Mutating a minibinder against a DUF2007 domain protein

The target, a DUF2007 domain-containing protein from Armatimonadota, has this sequence: MRWRILGAEERSRIGQFVAVAVAGDDMTATLVRDYLRTHGVAANFPPVTYIFRVIPEGTHIWVHYDDEADALGLLRQLEMEWYTES

The starting design is a minibinder of 92 residues: SPRELARRILDYIKSKGLTPEDLERIARRFAEAGMELEAKKMAYIANAIRDLRAYGLSEEEFDRHLAFEIEFFLYEMSEEDIERVIEVLRRQ

Modelled complex:
Amino acid sequence: MRWRILGAEERSRIGQFVAVAVAGDDMTATLVRDYLRTHGVAANFPPVTYIFRVIPEGTHIWVHYDDEADALGLLRQLEMEWYTES
Amino acid sequence: SPRELARRILDYIKSKGLTPEDLERIARRFAEAGMELEAKKMAYIANAIRDLRAYGLSEEEFDRHLAFEIEFFLYEMSEEDIERVIEVLRRQ
């Protein structure tokens, strides 16, 4: 199970949403989304829709653009926990 | 705007006390009328409410998260289609 934080050049916008992470499968995406939600950041990854297309690496986790900085901070914390405890 | 329309939908759900089961019933009525996109979106919102209950959110936090979900799932809909959904919700 793998995921990563998107770099600045990768954080695309669709409307009011910004992609902050990519996860290689839905289970991993769910865990990343749940971490953000538990810490007060609204987040989701697309169901099957045209507009939030899945890329070869996996699916993007989206947040509102106003939450981008908070989301990135939380994801850095999750990243430390993920790779130290696995 | 999509965010404003999402807030209107949230407000109707709250004011009418609509449950996930109510939204699924409405989704089935959309599907029976051949309005598959609207049906799918109502079902997504019902699931979002169920999912969000698991996070121990305050009322304000829950509303903020649910507004995000509504905006997220309605993004691809035209304003005309969204207004149709709003009218159905208003009549509940």
């Amino acid at each position: 199970m793998r995921w990563r934080i998107l770099g600045a050049e990768e954080r695309s916008r669709i409307g009011q949403f910004v992609a902050v992470a990519v996860a290689g499968d839905d289970m991993t995406a769910t865990l990343v989304r749940d971490y953000l939600r538990t810490h007060g950041v609204a987040a989701n990854f697309p169901p099957v829709t045209y507009i939030f297309r899945v890329i070869p690496e996996g699916t993007h986790i989206w947040v509102h653009y106003d939450d981008e900085a908070d989301a990135l901070g939380l994801l850095r914390q999750l990243e430390m926990e993920w790779y130290t405890e696995s | 705007s999509p965010r404003e329309l999402a807030r209107r939908i949230l407000d109707y759900i709250k004011s009418k006390g609509l449950t996930p089961e109510d939204l699924e019933r409405i989704a089935r009525r959309f599907a029976e009328a051949g309005m598959e996109l609207e049906a799918k979106k109502m079902a997504y919102i019902a699931n979002a409410i169920r999912d969000l209950r698991a996070y121990g959110l305050s009322e304000e936090e829950f509303d903020r998260h649910l507004a995000f979900e509504i905006e997220f799932f309605l993004y691809e809909m035209s304003e005309e289609d969204i207004e149709r959904v709003i009218e159905v919700l208003r009549r509940q």

The target site combines a helical patch (Arg33, Asp34, Arg37, Thr38), strand residues including Phe17, Trp62 and His64, and loops around Ile14 and from Val41 to Phe52. The binder meets it mainly through helices 3 and 4. All structures and effects here are computed, and none is confirmed by experiment. Each candidate is compared with its parent, the best design up to that point.

1. Introduced into the starting design, Lys41 to Thr, Glu71 to Phe and Phe72 to Gln produce a large loss in predicted binding. No reliable bound arrangement emerges. In the parent, binder Lys41 in helix 3 makes no lasting contact, while Glu71 in helix 4 touches target Phe17. Binder Phe72 nestles among target Phe17, Asn44, Phe45, Pro46, Phe52 and Trp62. A polar glutamine suits this largely aromatic pocket poorly and is the likeliest cause, though it is not tested alone. The parent stays.

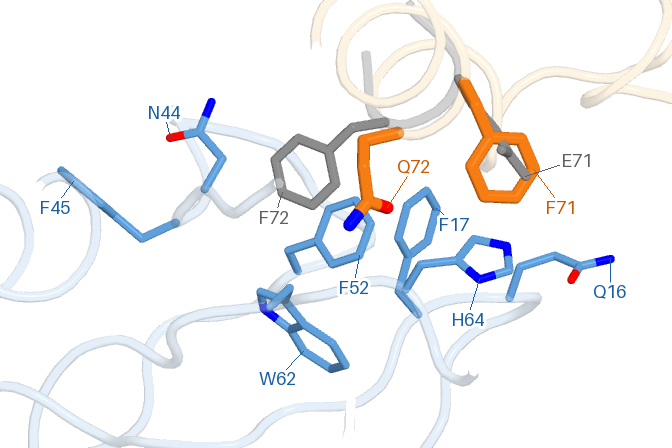
Phe72 to Gln and Glu71 to Phe, overlaid on the parent's pose near target Phe17, Phe45 and Trp62, with old side chains gray, new ones orange and target residues blue. In every panel, a dashed line is a polar contact in that particular model; the discussion ignores those that don't recur across predictions.

2. The variant carrying Leu57 to Phe and Tyr75 to Phe gains a great deal of predicted affinity. Binder Tyr75 in helix 4 lies against target Ile14 and Gly15, whereas Phe75 keeps Ile14 and meets Tyr50 and Phe52. Removing the hydroxyl may let the ring settle among these hydrophobic groups. In a binder loop, Phe57 just grazes target Arg37, where leucine has no stable contact. Their shares of the gain cannot be separated, and both mutations are carried forward.

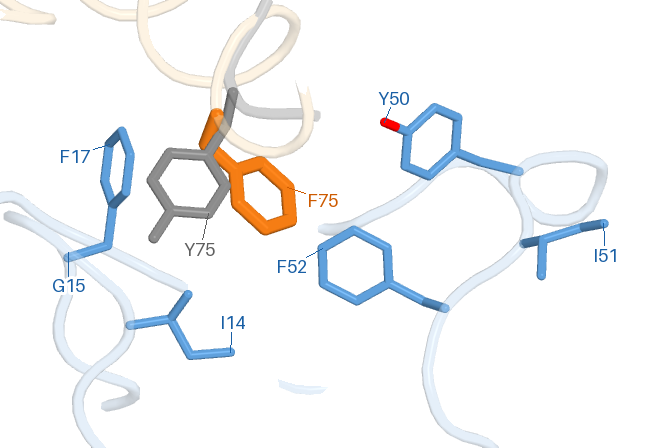
Tyr75 to Phe beside target Ile14, Gly15, Tyr50 and Phe52.

3. When Glu69 to Asp is introduced into the parent, predicted binding improves. This helix 4 residue keeps its salt bridge to target Arg37 and its hydrogen bond to target Asn44, giving up only its packing against Asn44. Aspartate is one methylene shorter, so it may make the same polar links with less flexibility to lose on binding. This candidate becomes the parent.

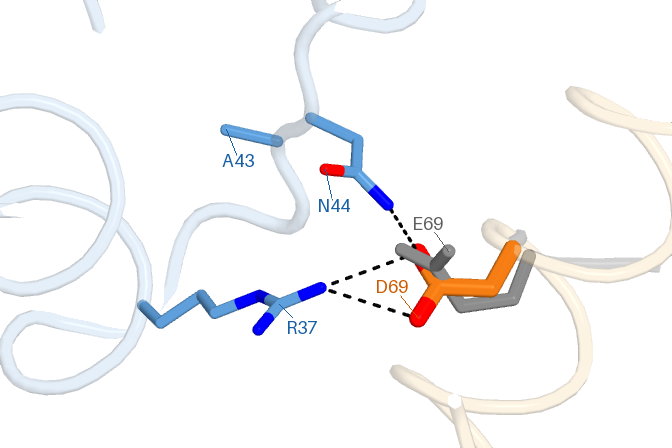
Glu69 to Asp with target Arg37, Ala43 and Asn44.

4. If Phe57 to Ile and Phe68 to Asp are applied, binding is expected to go down sharply. The model finds no convincing complex. The parent's Phe57 now rests on target Arg37, and its Phe68, in helix 4, covers target Phe17, Ala42 to Asn44, Val63 and His64. Aspartate would leave much of that surface uncovered and bring a charge to a mostly nonpolar patch. That is probably the larger harm, although the loop mutation may add to it. Neither is kept.

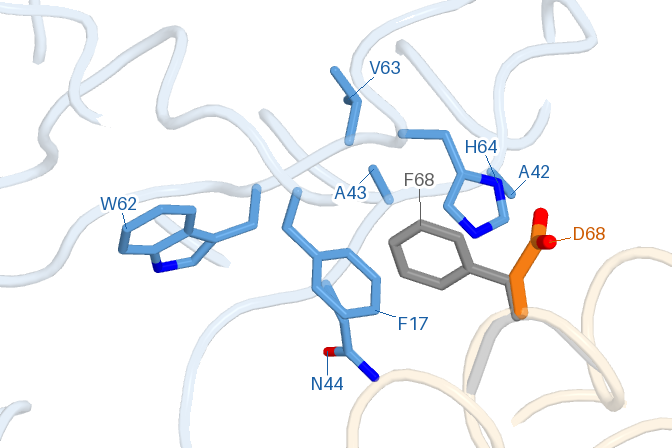
Phe68 to Asp, overlaid on the parent's pose near target Phe17, Ala42, Val63 and His64.

5. Lys41 to Ala, Tyr44 to Glu and Phe75 to Glu together make the binder tighter than its parent in the prediction. Ala41 loses the lysine's hydrogen bond to target Tyr50 and only brushes that residue. Glu44, also in helix 3, keeps target Pro47 but gives up the tyrosine's contact with Tyr50 and hydrogen bond to Thr49. Glu75 still lies on target Ile14 and Phe52 but leaves Phe17. Meanwhile binder Lys40 joins the interface, packing against target Thr49 and Tyr50 and hydrogen bonding to the Thr49 backbone. This new grip may outweigh the losses, but no single mutation can be credited. All three pass into the new parent.

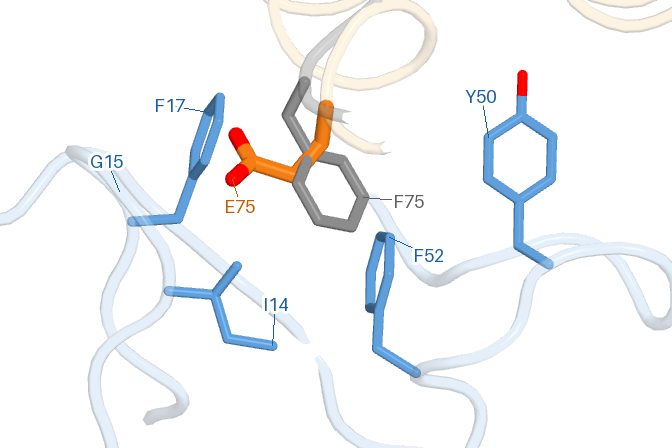
Phe75 to Glu near target Ile14, Phe17 and Phe52.

6. Introduced into the parent, Glu44 to Pro and Glu71 to Lys produce a loss in predicted binding. Pro44 still touches target Pro47. Lys71 keeps target Phe17 and reaches Gln16, but loses the glutamate's packing and hydrogen bond with His64. Elsewhere, binder Arg3 leaves target His64, binder Glu75 trades target Phe52 for Phe17, and binder Asp51 gains a salt bridge to target Arg33. Proline may distort helix 3, or the charge reversal at 71 may be unfavorable, and the contacts do not decide between them. The parent is retained.

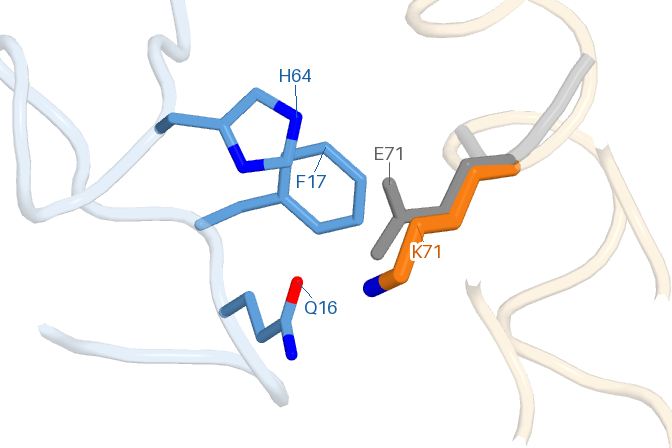
Glu71 to Lys beside target Gln16, Phe17 and His64.

7. The Phe73 to Leu variant keeps about the same predicted affinity. Like the phenylalanine, this helix 4 leucine lies against target Pro47 and Tyr50, and the backbone hydrogen bond to Tyr50 persists. A sizeable hydrophobic side chain seems sufficient here, with or without a ring. With no clear gain, Phe73 stays.

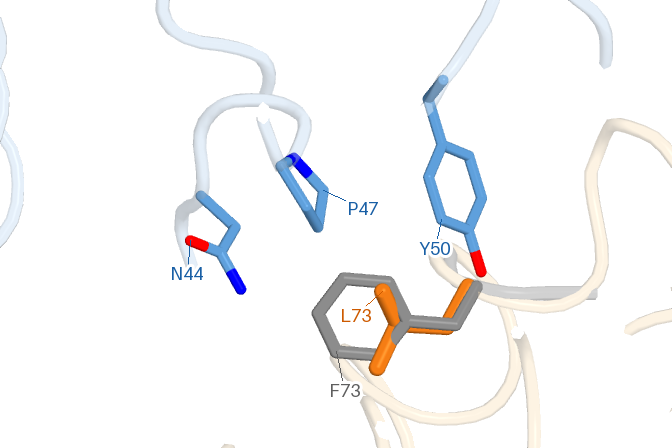
Phe73 to Leu near target Pro47 and Tyr50.

8. When Lys40 to Arg is introduced, predicted binding holds steady. Arginine preserves the packing on target Thr49 and Tyr50 and the hydrogen bond to the Thr49 backbone, as befits another long, positively charged donor. Binder Glu76 adds a hydrogen bond to the backbone of target Phe52, without evident benefit. The parent keeps Lys40.

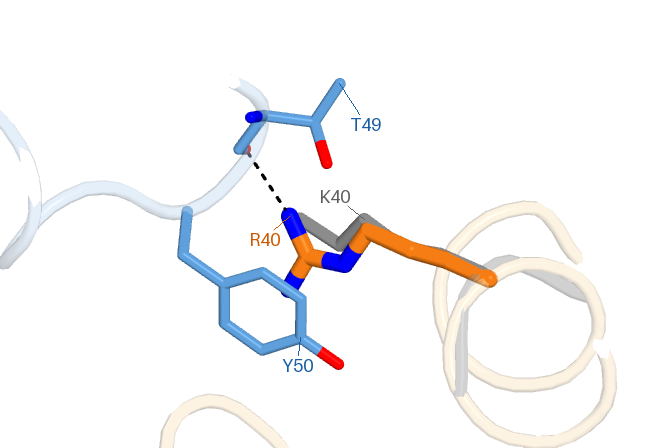
Lys40 to Arg with target Thr49 and Tyr50.

9. If Glu44 to Tyr is applied, binding is expected to stay flat. The restored tyrosine keeps target Pro47 and regains its contact with Tyr50 and hydrogen bond to Thr49, while binder Lys40 stops packing on Thr49. The two binder residues may be competing for the same stretch of loop. The result also suggests that position 44 contributes little to the gain in candidate 5. Glu44 remains.

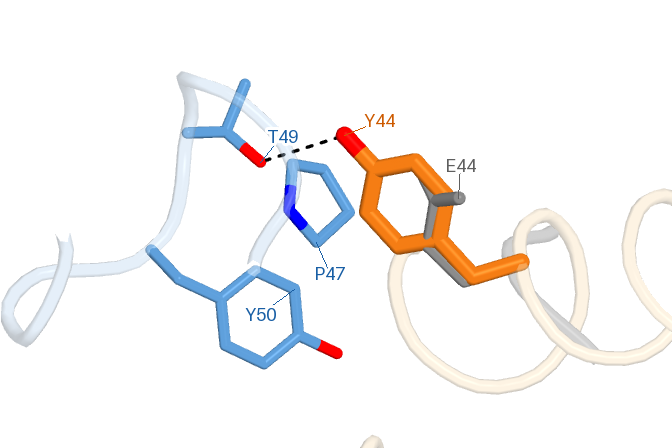
Glu44 to Tyr beside target Pro47, Thr49 and Tyr50.

10. His65 to Glu, Glu71 to Tyr and Phe72 to Leu, all in helix 4, make for a much looser binder in the prediction. Glu65 keeps the histidine's contacts with target Arg37 and Ala42, adding a salt bridge to Arg37 and a hydrogen bond to the Ala43 backbone. Tyr71 exchanges target His64 for Gln16. Leu72 holds target Phe17 and Asn44 but no longer reaches Phe45, Pro46, Phe52 or Trp62. The underfilled pocket is the most plausible cause, and it suggests that hydrophobicity alone is not enough at 72. The candidate is discarded.

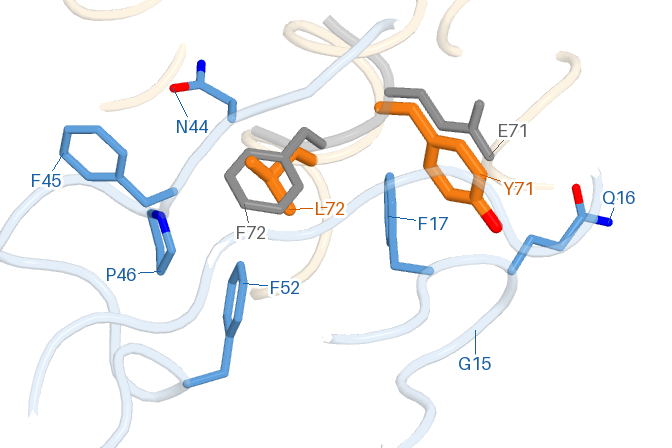
Phe72 to Leu and Glu71 to Tyr near target Gln16, Phe17, Phe45 and Phe52.

11. Introduced into the parent, Phe68 to Tyr and Glu76 to Lys produce a large drop in predicted binding. Tyr68 keeps most of the phenylalanine's contacts and hydrogen bonds to the backbone of target Trp62, but leaves Asn44. Glu76, in the loop after helix 4, lies along target Tyr50, Ile51 and Phe52 and hydrogen bonds to the Ile51 backbone, whereas Lys76 touches only Tyr50. Binder Lys40 also loses its hold on the Thr49 backbone and Tyr50, and new contacts from helix 3 to target Val48 and Thr49 apparently do not compensate. The parent stands.

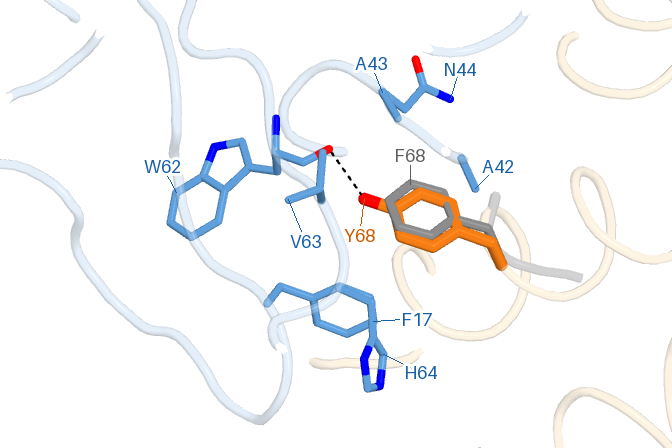
Phe68 to Tyr among target Phe17, Asn44, Trp62 and His64.

12. The variant with Phe68 to Tyr and Glu76 to Asp loses much of its predicted affinity. Tyr68 sits as in candidate 11. Asp76 keeps the negative charge, yet barely reaches target Tyr50 and loses Ile51 and Phe52, so the glutamate's length may matter. Because both candidates carry Tyr68, an ill-fitting hydroxyl there could equally explain both losses. Neither mutation is adopted.

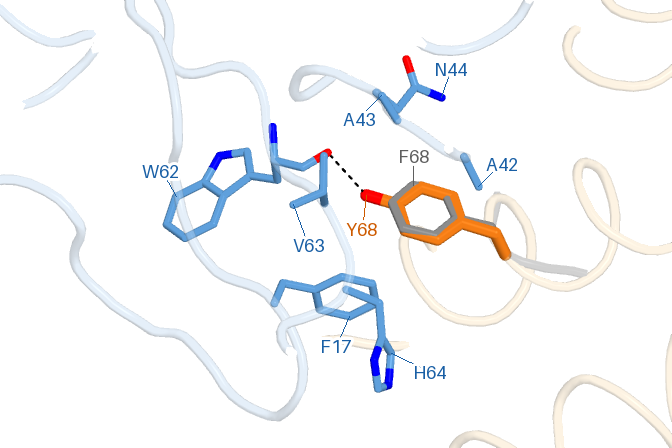
Phe68 to Tyr with target Ala42, Ala43, Val63 and Trp62.

13. When Glu71 to Phe is introduced, predicted binding is essentially unchanged. The ring lies on target Gln16 and Phe17 and gives up His64, while binder His65 gains a hydrogen bond to the backbone of target Arg37. The link from position 71 to His64 thus appears dispensable, and its loss alone probably does not explain candidates 6 and 10. This tolerance also points further toward Gln72 as the problem in candidate 1. Glu71 is kept.

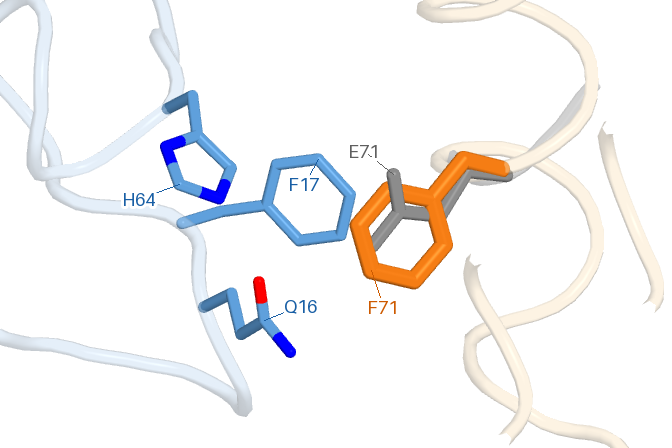
Glu71 to Phe beside target Gln16, Phe17 and His64.

14. If Asp51 to Pro, Phe57 to Pro and Phe72 to Thr are applied, binding is expected to fall steeply. The binder has no dependable modelled position on the target. The parent's Asp51 only skims target Arg33, but a proline there could disrupt helix 3. Pro57 removes the ring that rests on target Arg37, and threonine is too small to fill the aromatic pocket as Phe72 does. Any of these could contribute, and none is carried forward.

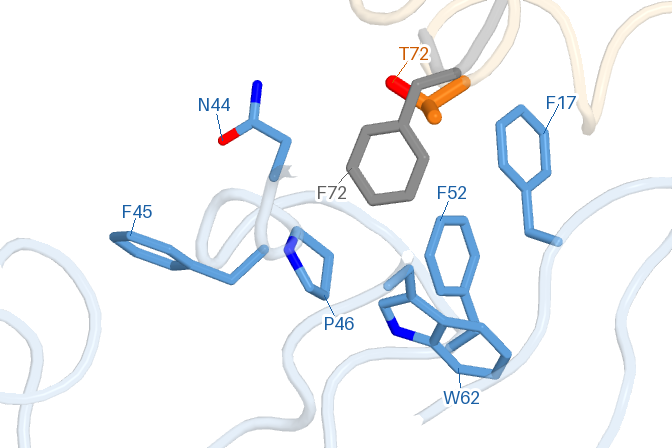
Phe72 to Thr, overlaid on the parent's pose near target Phe17, Phe45, Phe52 and Trp62.

15. Glu44 to Arg, Phe57 to Leu and Phe73 to Gln give a binder predicted to be far looser than the parent. Arg44 still touches target Pro47, but Leu57 loses target Arg37, and Gln73 makes no lasting contact with Pro47 or Tyr50. Binder Lys40 also lets go of target Thr49 and Tyr50. Since leucine is tolerated at 73, glutamine's polarity may be what releases this loop, though the other mutations could share the blame. The parent is unchanged.

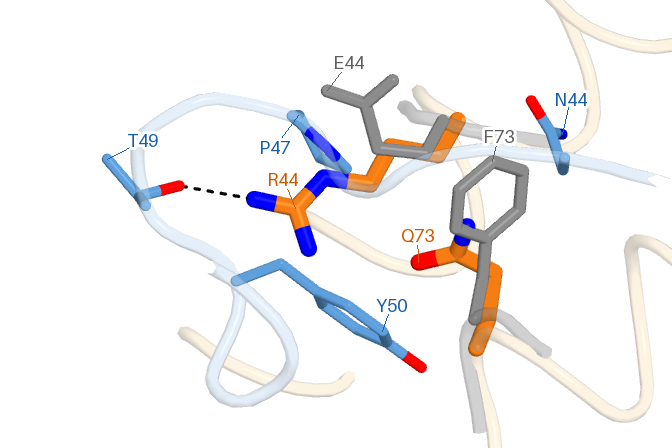
Glu44 to Arg and Phe73 to Gln near target Pro47, Thr49 and Tyr50.

16. Introduced into the parent, Tyr55 to Asn, His65 to Tyr and Phe68 to Ile produce a large loss in predicted binding. No trustworthy complex results. The parent's Tyr55, in helix 3, packs against target Asp34, Arg37 and Thr38 and hydrogen bonds to Asp34 and Arg37, a span that asparagine probably cannot cover. Tyr65 adds bulk beside target Arg37 and Ala42, and Ile68 replaces a broad, flat ring with a branched chain. The effects cannot be separated, and the candidate is dropped.

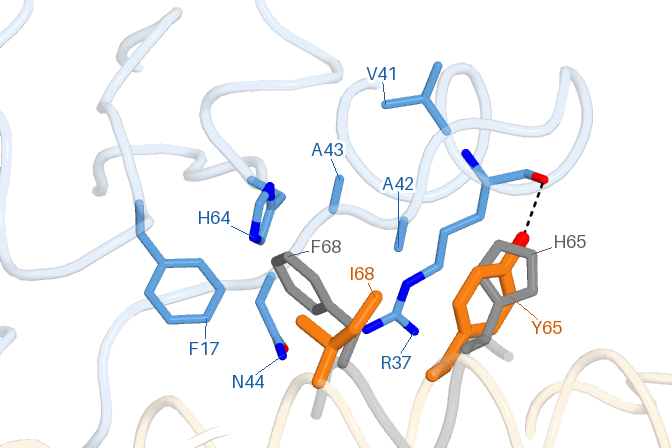
Phe68 to Ile and His65 to Tyr, overlaid on the parent's pose near target Phe17, Arg37, Ala42 and His64.

The best design overall is candidate 5, which has a confidently modelled interface and is predicted to bind far better than the start. It carries Lys41 to Ala, Tyr44 to Glu, Leu57 to Phe, Glu69 to Asp and Tyr75 to Glu.

Its sequence is: SPRELARRILDYIKSKGLTPEDLERIARRFAEAGMELEAKAMAEIANAIRDLRAYGFSEEEFDRHLAFDIEFFLEEMSEEDIERVIEVLRRQ

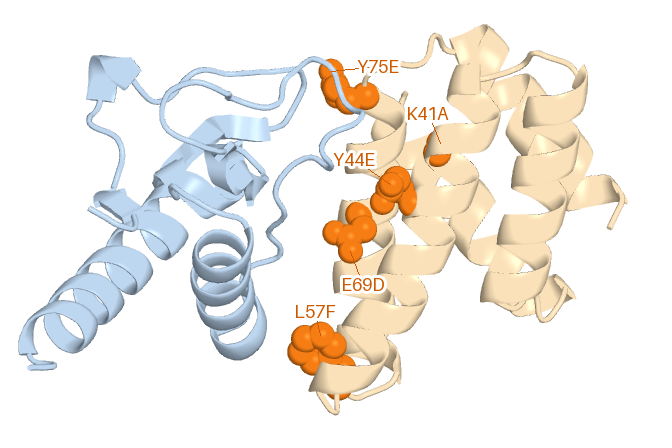
The whole final complex, with the target pale blue, the binder pale orange and side chains that differ from the start as orange spheres.

Against this target, the predictions favor phenylalanines at binder positions 68 and 72, one covering the surface by target Phe17 and Val63 and the other filling the pocket by Phe45, Phe52 and Trp62. Every candidate that replaces either fares far worse, though always with other mutations present. Around target Arg37, they favor a short acid at binder position 69, accompanied by Tyr55 and Phe57. Along the target loop from Pro47 to Phe52, they favor lysine or arginine at binder position 40, phenylalanine or leucine at 73, and probably glutamate at 76.

Other binder positions are more permissive: 44 takes glutamate or tyrosine, 71 takes glutamate or phenylalanine, and 75 need not be aromatic. The changes to avoid, as far as combined mutations can show, are smaller or more polar side chains at 68 and 72, a polar residue at 73, loss of the ring at 55 or 57, and proline within helix 3.